# Strand, loop and helix: a minibinder against an inositol-phosphate phosphatase

The starting design was an 88-residue minibinder that laid a strand and a helix against its target, an inositol-phosphate phosphatase from Nocardia. All structures here were modeled, and every effect on binding is a prediction drawn from them, not a measurement.

Target sequence: MFGSAAFDLVCVADGRTDGCVILSNNPWDIAAGTVIVRESGGVVLDSDGSTHDIGSRHTIAGNGLTAKELVALVGLAQRESTQ

Starting binder: MKFQISKDIFVDIDLDLDEDRITVIISRKIKGRTRNIKLILLDSNVDDRLADKLIEALKSVFSFSGEVVKMLAEMFRYKKEQEAAAAQ

A model of the two together, with the target as the first chain:
């Protein structure tokens, strides 16, 4: 039932990984994983730090400070890629 | 393929043709615990420049060696060649 992006988010939720970044996403494929991460106490954000929703461009998930660190990393990359 | 970047930091880079993606797992040992961060670069055709800049940011933060950067570049090139061949 789950696509590979949903499986990556489940891995964050169950602690196999501390965080993940998905740069190419279909929000519909990610919706189930997002619920699971949030129910486990994690967060799922867009690359600009906003709460992840169906219009988001990227998917960043993690526990606590990990997601914030990843947003900062991707944000740096985004600023440099638009020069 | 796994690279040791420093005493406590490893990077594992994998190309999964069945899932059509490149993954990078950064493992860092902190006070006896291992922290894993997974990056999934599923579709670099949409924004190759963002993927390149994310790799450069990782290099800066985690001190990736030139060999790691070269391997990532080769994996992206190989993936694009396979996509082009399949489209024809």
């Amino acid at each position: 039932m789950f696509g590979s992006a949903a499986f990556d988010l489940v891995c964050v939720a169950d602690g196999r990984t501390d965080g993940c970044v998905i740069l190419s996403n279909n929000p519909w494929d990610i919706a189930a994983g997002t619920v699971i991460v949030r129910e486990s106490g994690g967060v799922v954000l867009d690359s600009d730090g906003s709460t992840h929703d169906i219009g988001s461009r990227h998917t960043i998930a993690g526990n606590g400070l990990t997601a914030k660190e990843l947003v900062a990393l991707v944000g740096l990359a985004q600023r440099e890629s638009t020069q | 393929m796994k690279f040791q970047i420093s005493k406590d930091i490893f990077v594992d880079i994998d190309l999964d043709l069945d899932e059509d993606r490149i993954t990078v797992i950064i493992s860092r040992k902190i006070k006896g615990r291992t922290r894993n961060i997974k990056l999934i670069l599923l579709d670099s055709n949409v924004d190759d420049r963002l993927a390149d800049k994310l790799i450069e940011a990782l290099k800066s933060v985690f001190s990736f060696s030139g060999e790691v950067v070269k391997m990532l570049a080769e994996m992206f090139r190989y993936k694009k060649e396979q996509e082009a061949a399949a489209a024809q």

The binder's fourth strand paired, backbone to backbone, with target Asp18, Gly19 and Val21. Its Arg35 and Lys38 formed salt bridges with target Glu69 and Asp8, respectively. A loop then led into the binder's first helix, where Leu50, Leu54 and Leu58 covered a largely nonpolar surface that included target Leu73 and Ala77.

## The paired strand and the helix face

The first variant put tyrosine in place of binder Leu41. It was predicted to be tolerated, with no gain, so the start remained the running best. Leucine had rested against target Leu23, whereas tyrosine hydrogen-bonded to target Asp8. Binder Ile40 meanwhile lost touch with target Ile22, so gains and losses may have canceled.

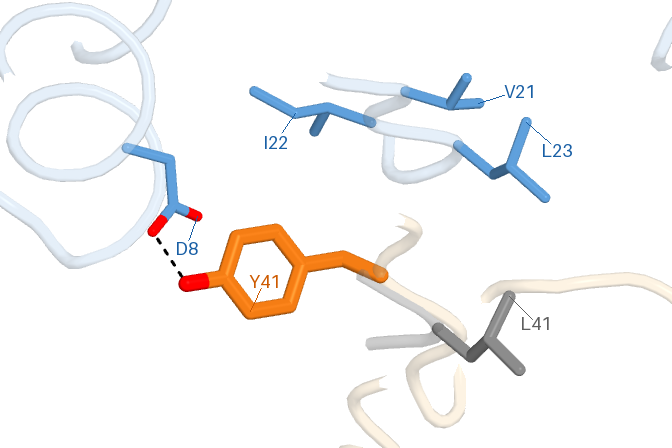
Tyrosine (new, orange) in place of binder Leu41 (old, gray), with target Asp8, Val21, Ile22 and Leu23 in blue. The close-ups each come from a single predicted structure, whose polar contacts are dashed; the text goes by what most predictions agree on, which may be fewer bonds.

Phenylalanine in place of Ala57, on the binder's helix, underperformed in silico and was dropped. Alanine had only grazed target Leu73 and Leu76. The variant could not be placed reliably, so crowding by the large ring was only a possible cause.

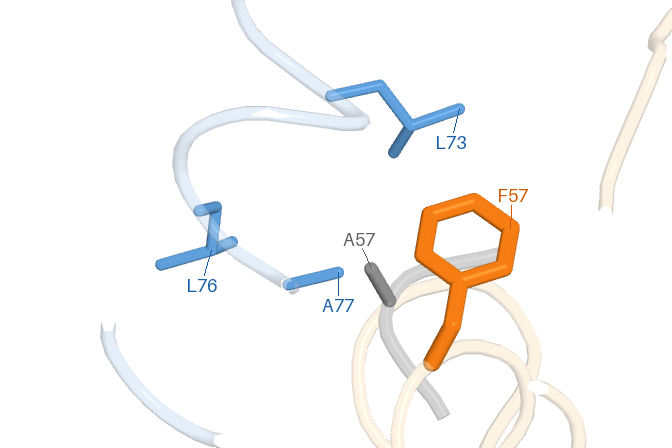
Phenylalanine in place of Ala57, overlaid on the earlier pose beside target Leu73, Leu76 and Ala77.

Phenylalanine in place of binder Leu50 was strongly favored by the calculation and became the running best. The ring kept leucine's contacts with target Ala77 and Gln78 and also reached target Leu23 and Ser81. It probably filled the space between the target's strand and helix more completely, burying more nonpolar surface.

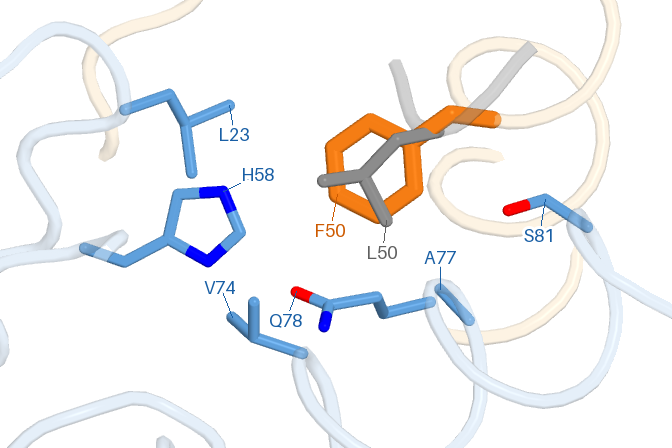
Phenylalanine in place of Leu50, among target Leu23, Ala77, Gln78 and Ser81.

Arginine in place of binder Leu41, with leucine in place of Phe50, was predicted to be severely damaging and was discarded. No dependable binding arrangement emerged. Undoing the previous gain was a likely cause, though a charge near target Leu23 may have added to it.

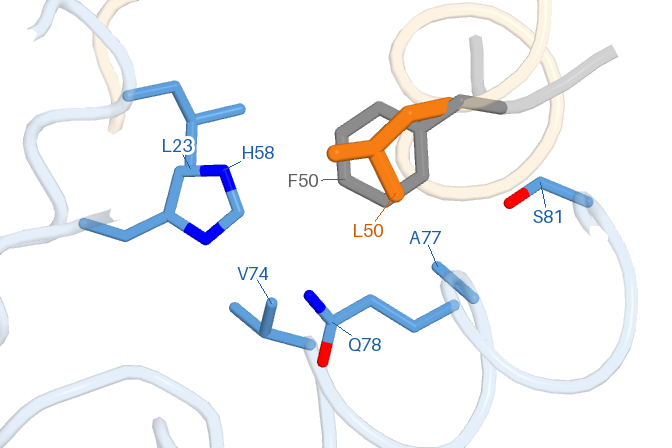
Leucine in place of Phe50, with target Leu23, Ala77, Gln78 and Ser81.

## The later turns of the helix

Histidine in place of binder Ala57, together with phenylalanine in place of Val61, outperformed the running best in silico, and both were kept. The smaller residues had each touched target Leu73. Histidine now lay against target Leu76 and Ala77 and hydrogen-bonded to target Glu80, while phenylalanine stayed on target Leu73. Either swap could have supplied the benefit.

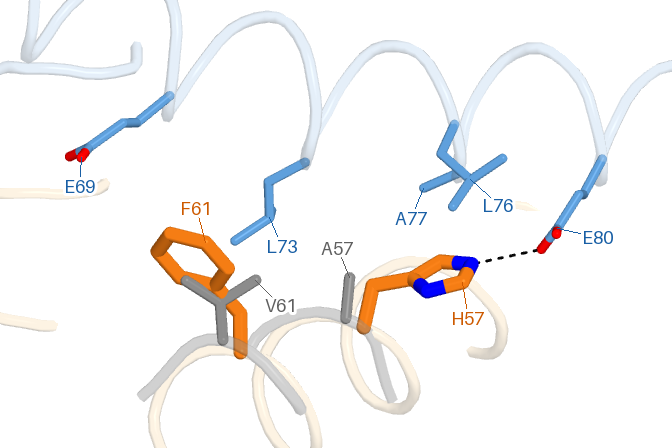
Histidine in place of Ala57 and phenylalanine in place of Val61, facing target Leu73, Leu76, Ala77 and Glu80.

Tyrosine in place of binder Phe62 was predicted to be advantageous and was carried forward. Phenylalanine had merely brushed target Leu73, but tyrosine leaned on target Glu69 and hydrogen-bonded to it. The added hydroxyl apparently suited a spot where the nonpolar patch met an acidic rim.

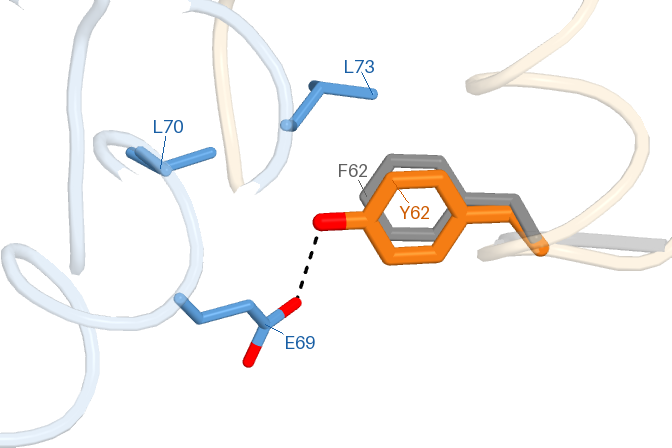
Tyrosine in place of Phe62, near target Glu69, Leu70 and Leu73.

Phenylalanine in place of binder Leu41 and leucine in place of His57 were together neutral in the calculation, leaving the running best unchanged. Position 41 still met target Leu23. Leucine preserved the packing against target Leu76 and Ala77 but gave up the hydrogen bond to target Glu80, suggesting that this bond was dispensable.

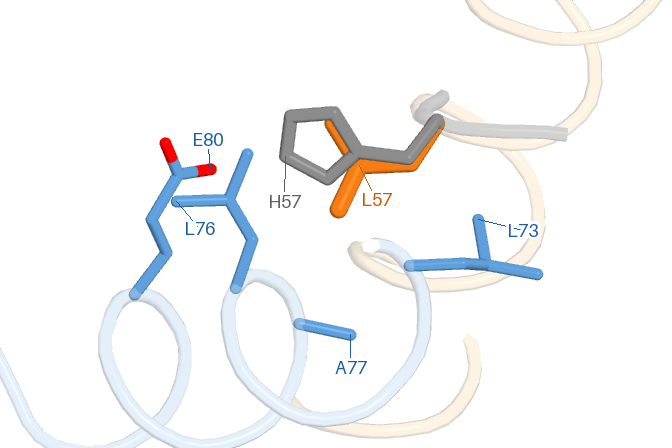
Leucine in place of His57, beside target Leu76, Ala77 and Glu80.

## The connecting loop and its flanks

Aspartate in place of binder Leu42 was favored by the calculation and joined the running best. Leucine had simply rested on target Ser24. Aspartate hydrogen-bonded to that serine's side chain and to the backbone of target Leu23 and Ser24. A short hydrogen-bond acceptor plausibly matched this loop's polar groups better than a hydrocarbon did.

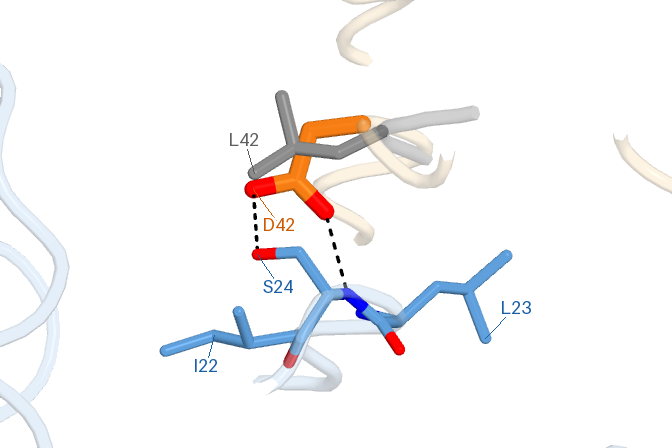
Aspartate in place of Leu42, with target Ile22, Leu23 and Ser24.

A variant with phenylalanine in place of binder Leu39 and isoleucine in place of Phe50 was predicted to be tolerated, but was not adopted. Position 39 extended its reach from target Val21 to target Leu70 and Leu73. Isoleucine held on to target Leu23 while losing target Val74 and Ser81, and binder Asp42 lost hydrogen bonds. The extra packing at 39 may have offset these losses.

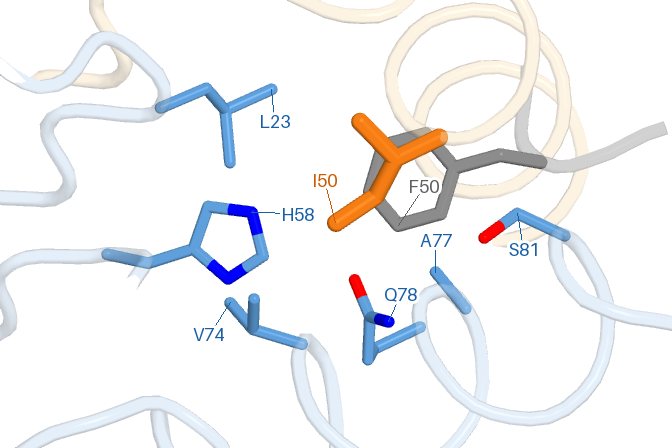
Isoleucine in place of Phe50, among target Leu23, His58, Ala77 and Gln78.

Glutamate in place of binder Asp43, with tyrosine in place of Phe61, underperformed badly in silico and was set aside. Position 43 let go of target Leu23. Tyrosine hydrogen-bonded to target Glu69 but no longer covered target Ala72 and Leu76. With both loop and helix disturbed, neither swap could be blamed alone.

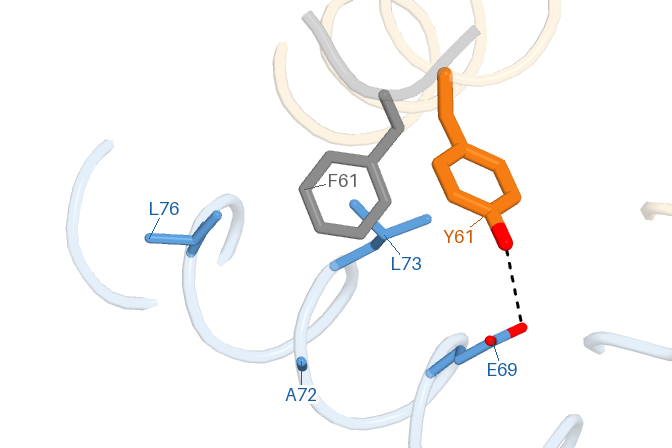
Tyrosine in place of Phe61, against target Glu69, Ala72, Leu73 and Leu76.

## The acidic rim and the neighboring helix

Histidine in place of binder Arg35, with glutamate in place of Asp47, was strongly disfavored by the calculation and was rejected. Histidine still touched target Asp18 but lost arginine's hydrogen bond to target Thr66 and salt bridge to target Glu69, probably because it is shorter and mostly uncharged. Position 47 lost only a faint contact with target Ser81.

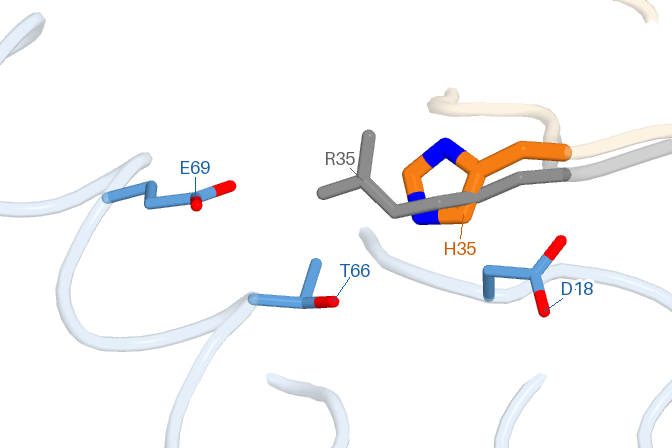
Histidine in place of Arg35, near target Asp18, Thr66 and Glu69.

Asparagine in place of binder Phe61 was predicted to be highly damaging, so phenylalanine stayed. The ring had spanned target Glu69, Ala72, Leu73 and Leu76, whereas asparagine scarcely reached target Leu73. Next door, binder Tyr62 lost its hydrogen bond to target Glu69, which may have contributed.

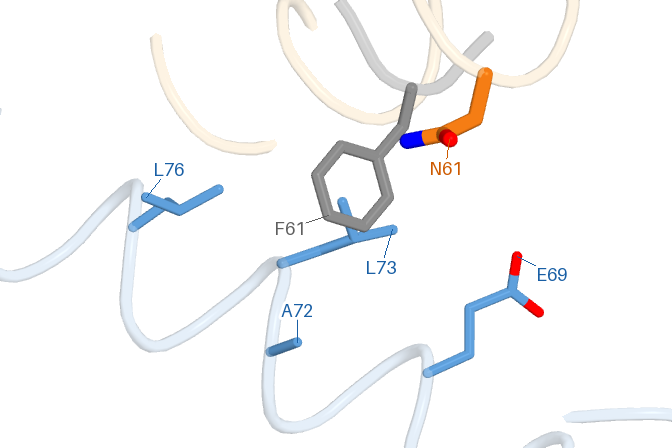
Asparagine in place of Phe61, with target Glu69, Ala72, Leu73 and Leu76.

Tyrosine in place of Arg21, on the binder's third strand, made no clear difference in silico and was not retained. Arginine had been only marginally in touch with target Asp8, and tyrosine found no lasting partner, so little seemed to be at stake.

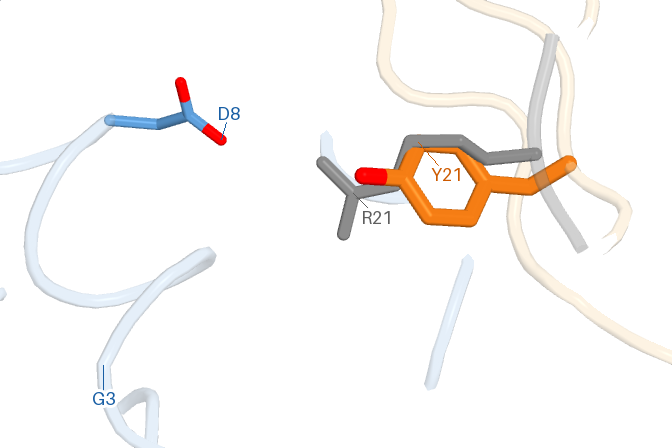
Tyrosine in place of Arg21, near target Gly3 and Asp8.

With histidine in place of binder Asn36 and valine in place of Leu54, the design greatly underperformed the running best in silico. Histidine maintained the backbone pairing with target Asp18 and Gly19. The shorter valine kept target Ala77 but lost target Leu73, making it the likelier, though unproven, cause. Neither swap was kept.

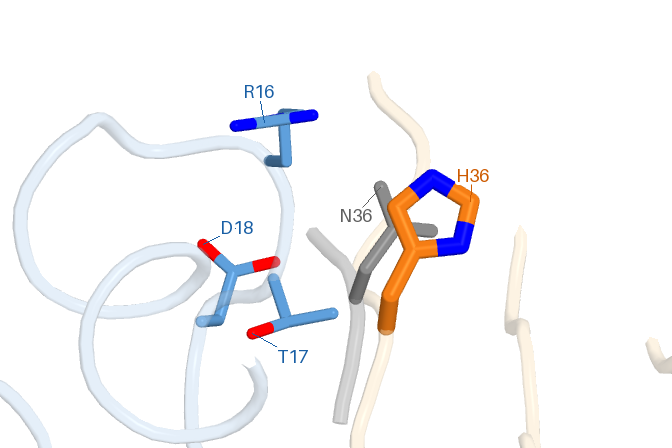
Histidine in place of Asn36, alongside target Arg16, Thr17 and Asp18.

Leucine in place of binder Arg35, plus methionine in place of Tyr62, was heavily disfavored by the calculation and went no further. Leucine retained only the contact with target Asp18, and methionine made no stable one. Target Glu69 thus lost both its salt bridge and its hydrogen bond, which these nonpolar side chains could not replace.

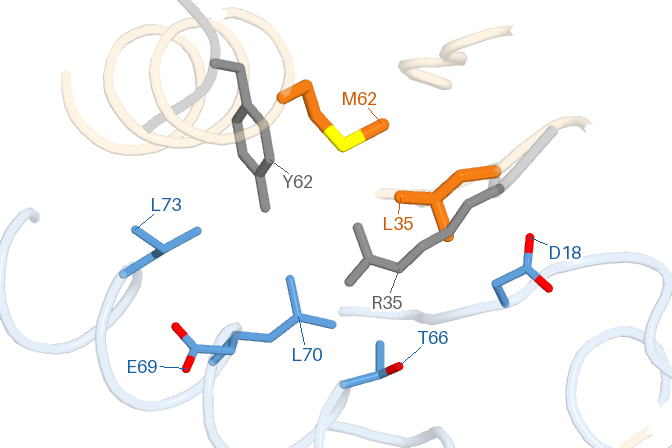
Leucine in place of Arg35 and methionine in place of Tyr62, around target Asp18, Thr66 and Glu69.

Glutamate in place of binder Phe61 was predicted to be tolerated, and the running best stood. The ring's contacts along the target helix vanished, and glutamate made no steady ones of its own. Lost packing alone therefore could not explain asparagine's result. Binder Tyr62 kept its hydrogen bond this time, but the contacts did not settle the difference.

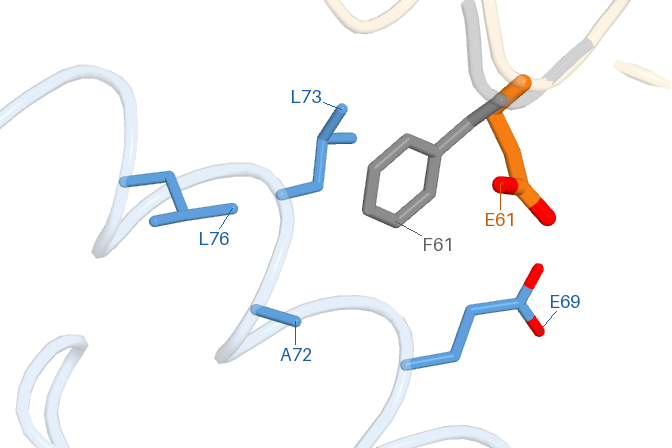
Glutamate in place of Phe61, with target Glu69, Ala72, Leu73 and Leu76.

## Across the target's strand and helix

Isoleucine in place of binder Val46, combined with leucine in place of His57, was predicted to be advantageous and became the running best. Isoleucine just reached target Leu23, where valine had made no consistent contact. Leucine again covered target Leu76 and Ala77 without bonding to target Glu80, and binder Leu39 gained target Leu73. A better nonpolar fit was plausible, but neither swap was tested alone.

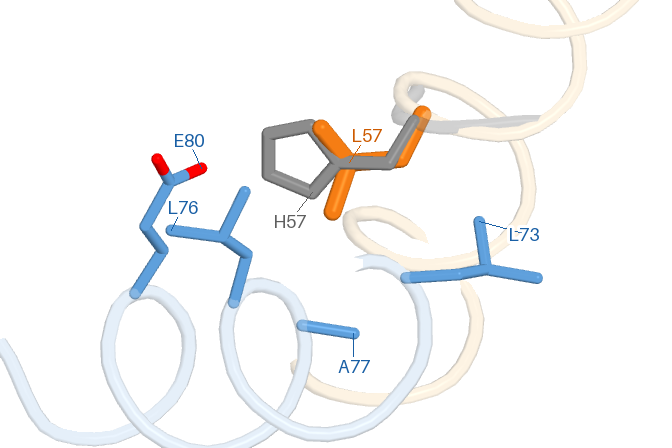
Leucine in place of His57, facing target Leu73, Leu76, Ala77 and Glu80.

Glycine in place of binder Arg33, with asparagine in place of Ile40, underperformed by a wide margin in silico and was dropped. Glycine removed a salt bridge to target Asp18. Asparagine hydrogen-bonded to target Asp8 but lost isoleucine's packing against target Ile22 and its backbone bond to target Leu23. Both new residues are poor strand formers, which may have loosened the pairing.

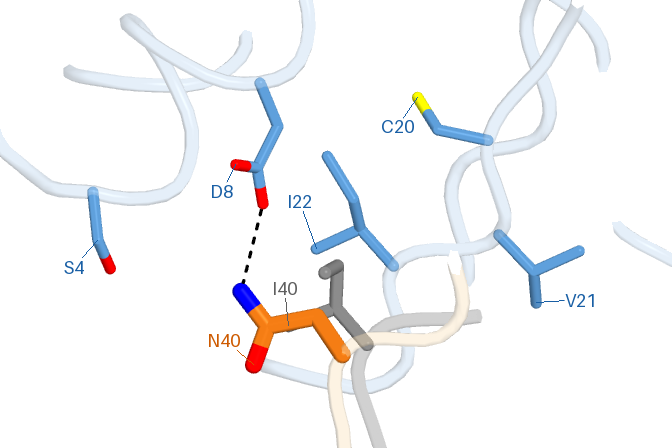
Asparagine in place of Ile40, beside target Asp8, Val21 and Ile22.

Glutamine in place of binder Arg35, with leucine in place of Phe50, was disfavored by the calculation and was not kept. Glutamine hydrogen-bonded to target Thr66 and Glu69 but could not form the salt bridge. Leucine fell short of target Leu23 and Val74, consistent with its earlier disadvantage against phenylalanine.

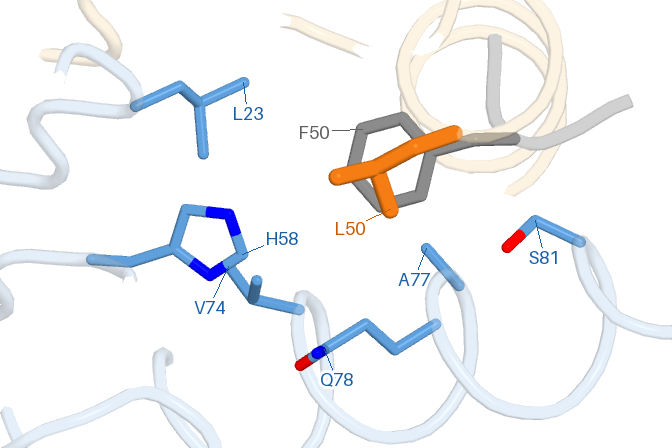
Leucine in place of Phe50, among target Leu23, Val74, Ala77 and Gln78.

## The whole interface

The best design overall carried Asp42, Ile46, Phe50, Leu57, Phe61 and Tyr62, and it far outperformed the start in silico, with a confidently modeled interface.

Final binder: MKFQISKDIFVDIDLDLDEDRITVIISRKIKGRTRNIKLILDDSNIDDRFADKLIELLKSFYSFSGEVVKMLAEMFRYKKEQEAAAAQ

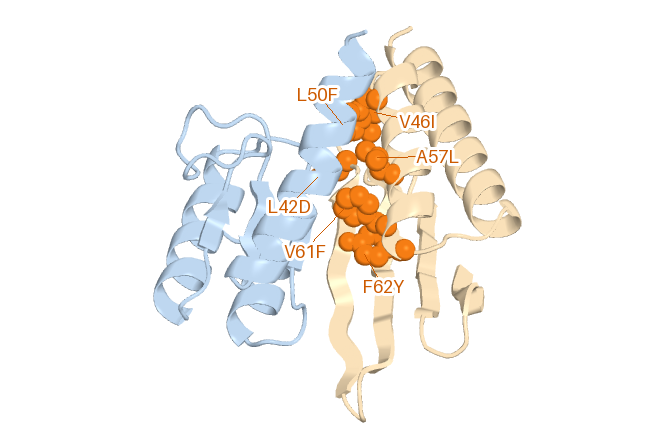
The final complex, with the target pale blue, the binder pale orange and side chains that differ from the start as orange spheres.

The predictions favored a binder that paired a strand with the target's strand and covered the adjacent helix with nonpolar side chains. The clearest preference was for phenylalanine over leucine at binder position 50, bridging target Leu23 and Ala77. Binder Ile40 and leucines at 54, 57 and 58 extended this packing. Binder Phe61 lay on the same surface, although glutamate matched it.

Around that core, the predictions favored well-placed polar groups: aspartate at binder position 42 for the loop at target Ser24, and tyrosine at 62 for target Glu69. Long, positive side chains at binder positions 33, 35 and 38 met target Asp18, Glu69 and Asp8, respectively. Binder positions 21 and 41 accepted tyrosine without benefit.

The predictions argued against phenylalanine at binder position 57 and asparagine at 61. They also cautioned against replacing binder Arg33 or Arg35, shortening Leu54, making Ile40 polar or putting tyrosine at 61, though that evidence came only from paired swaps.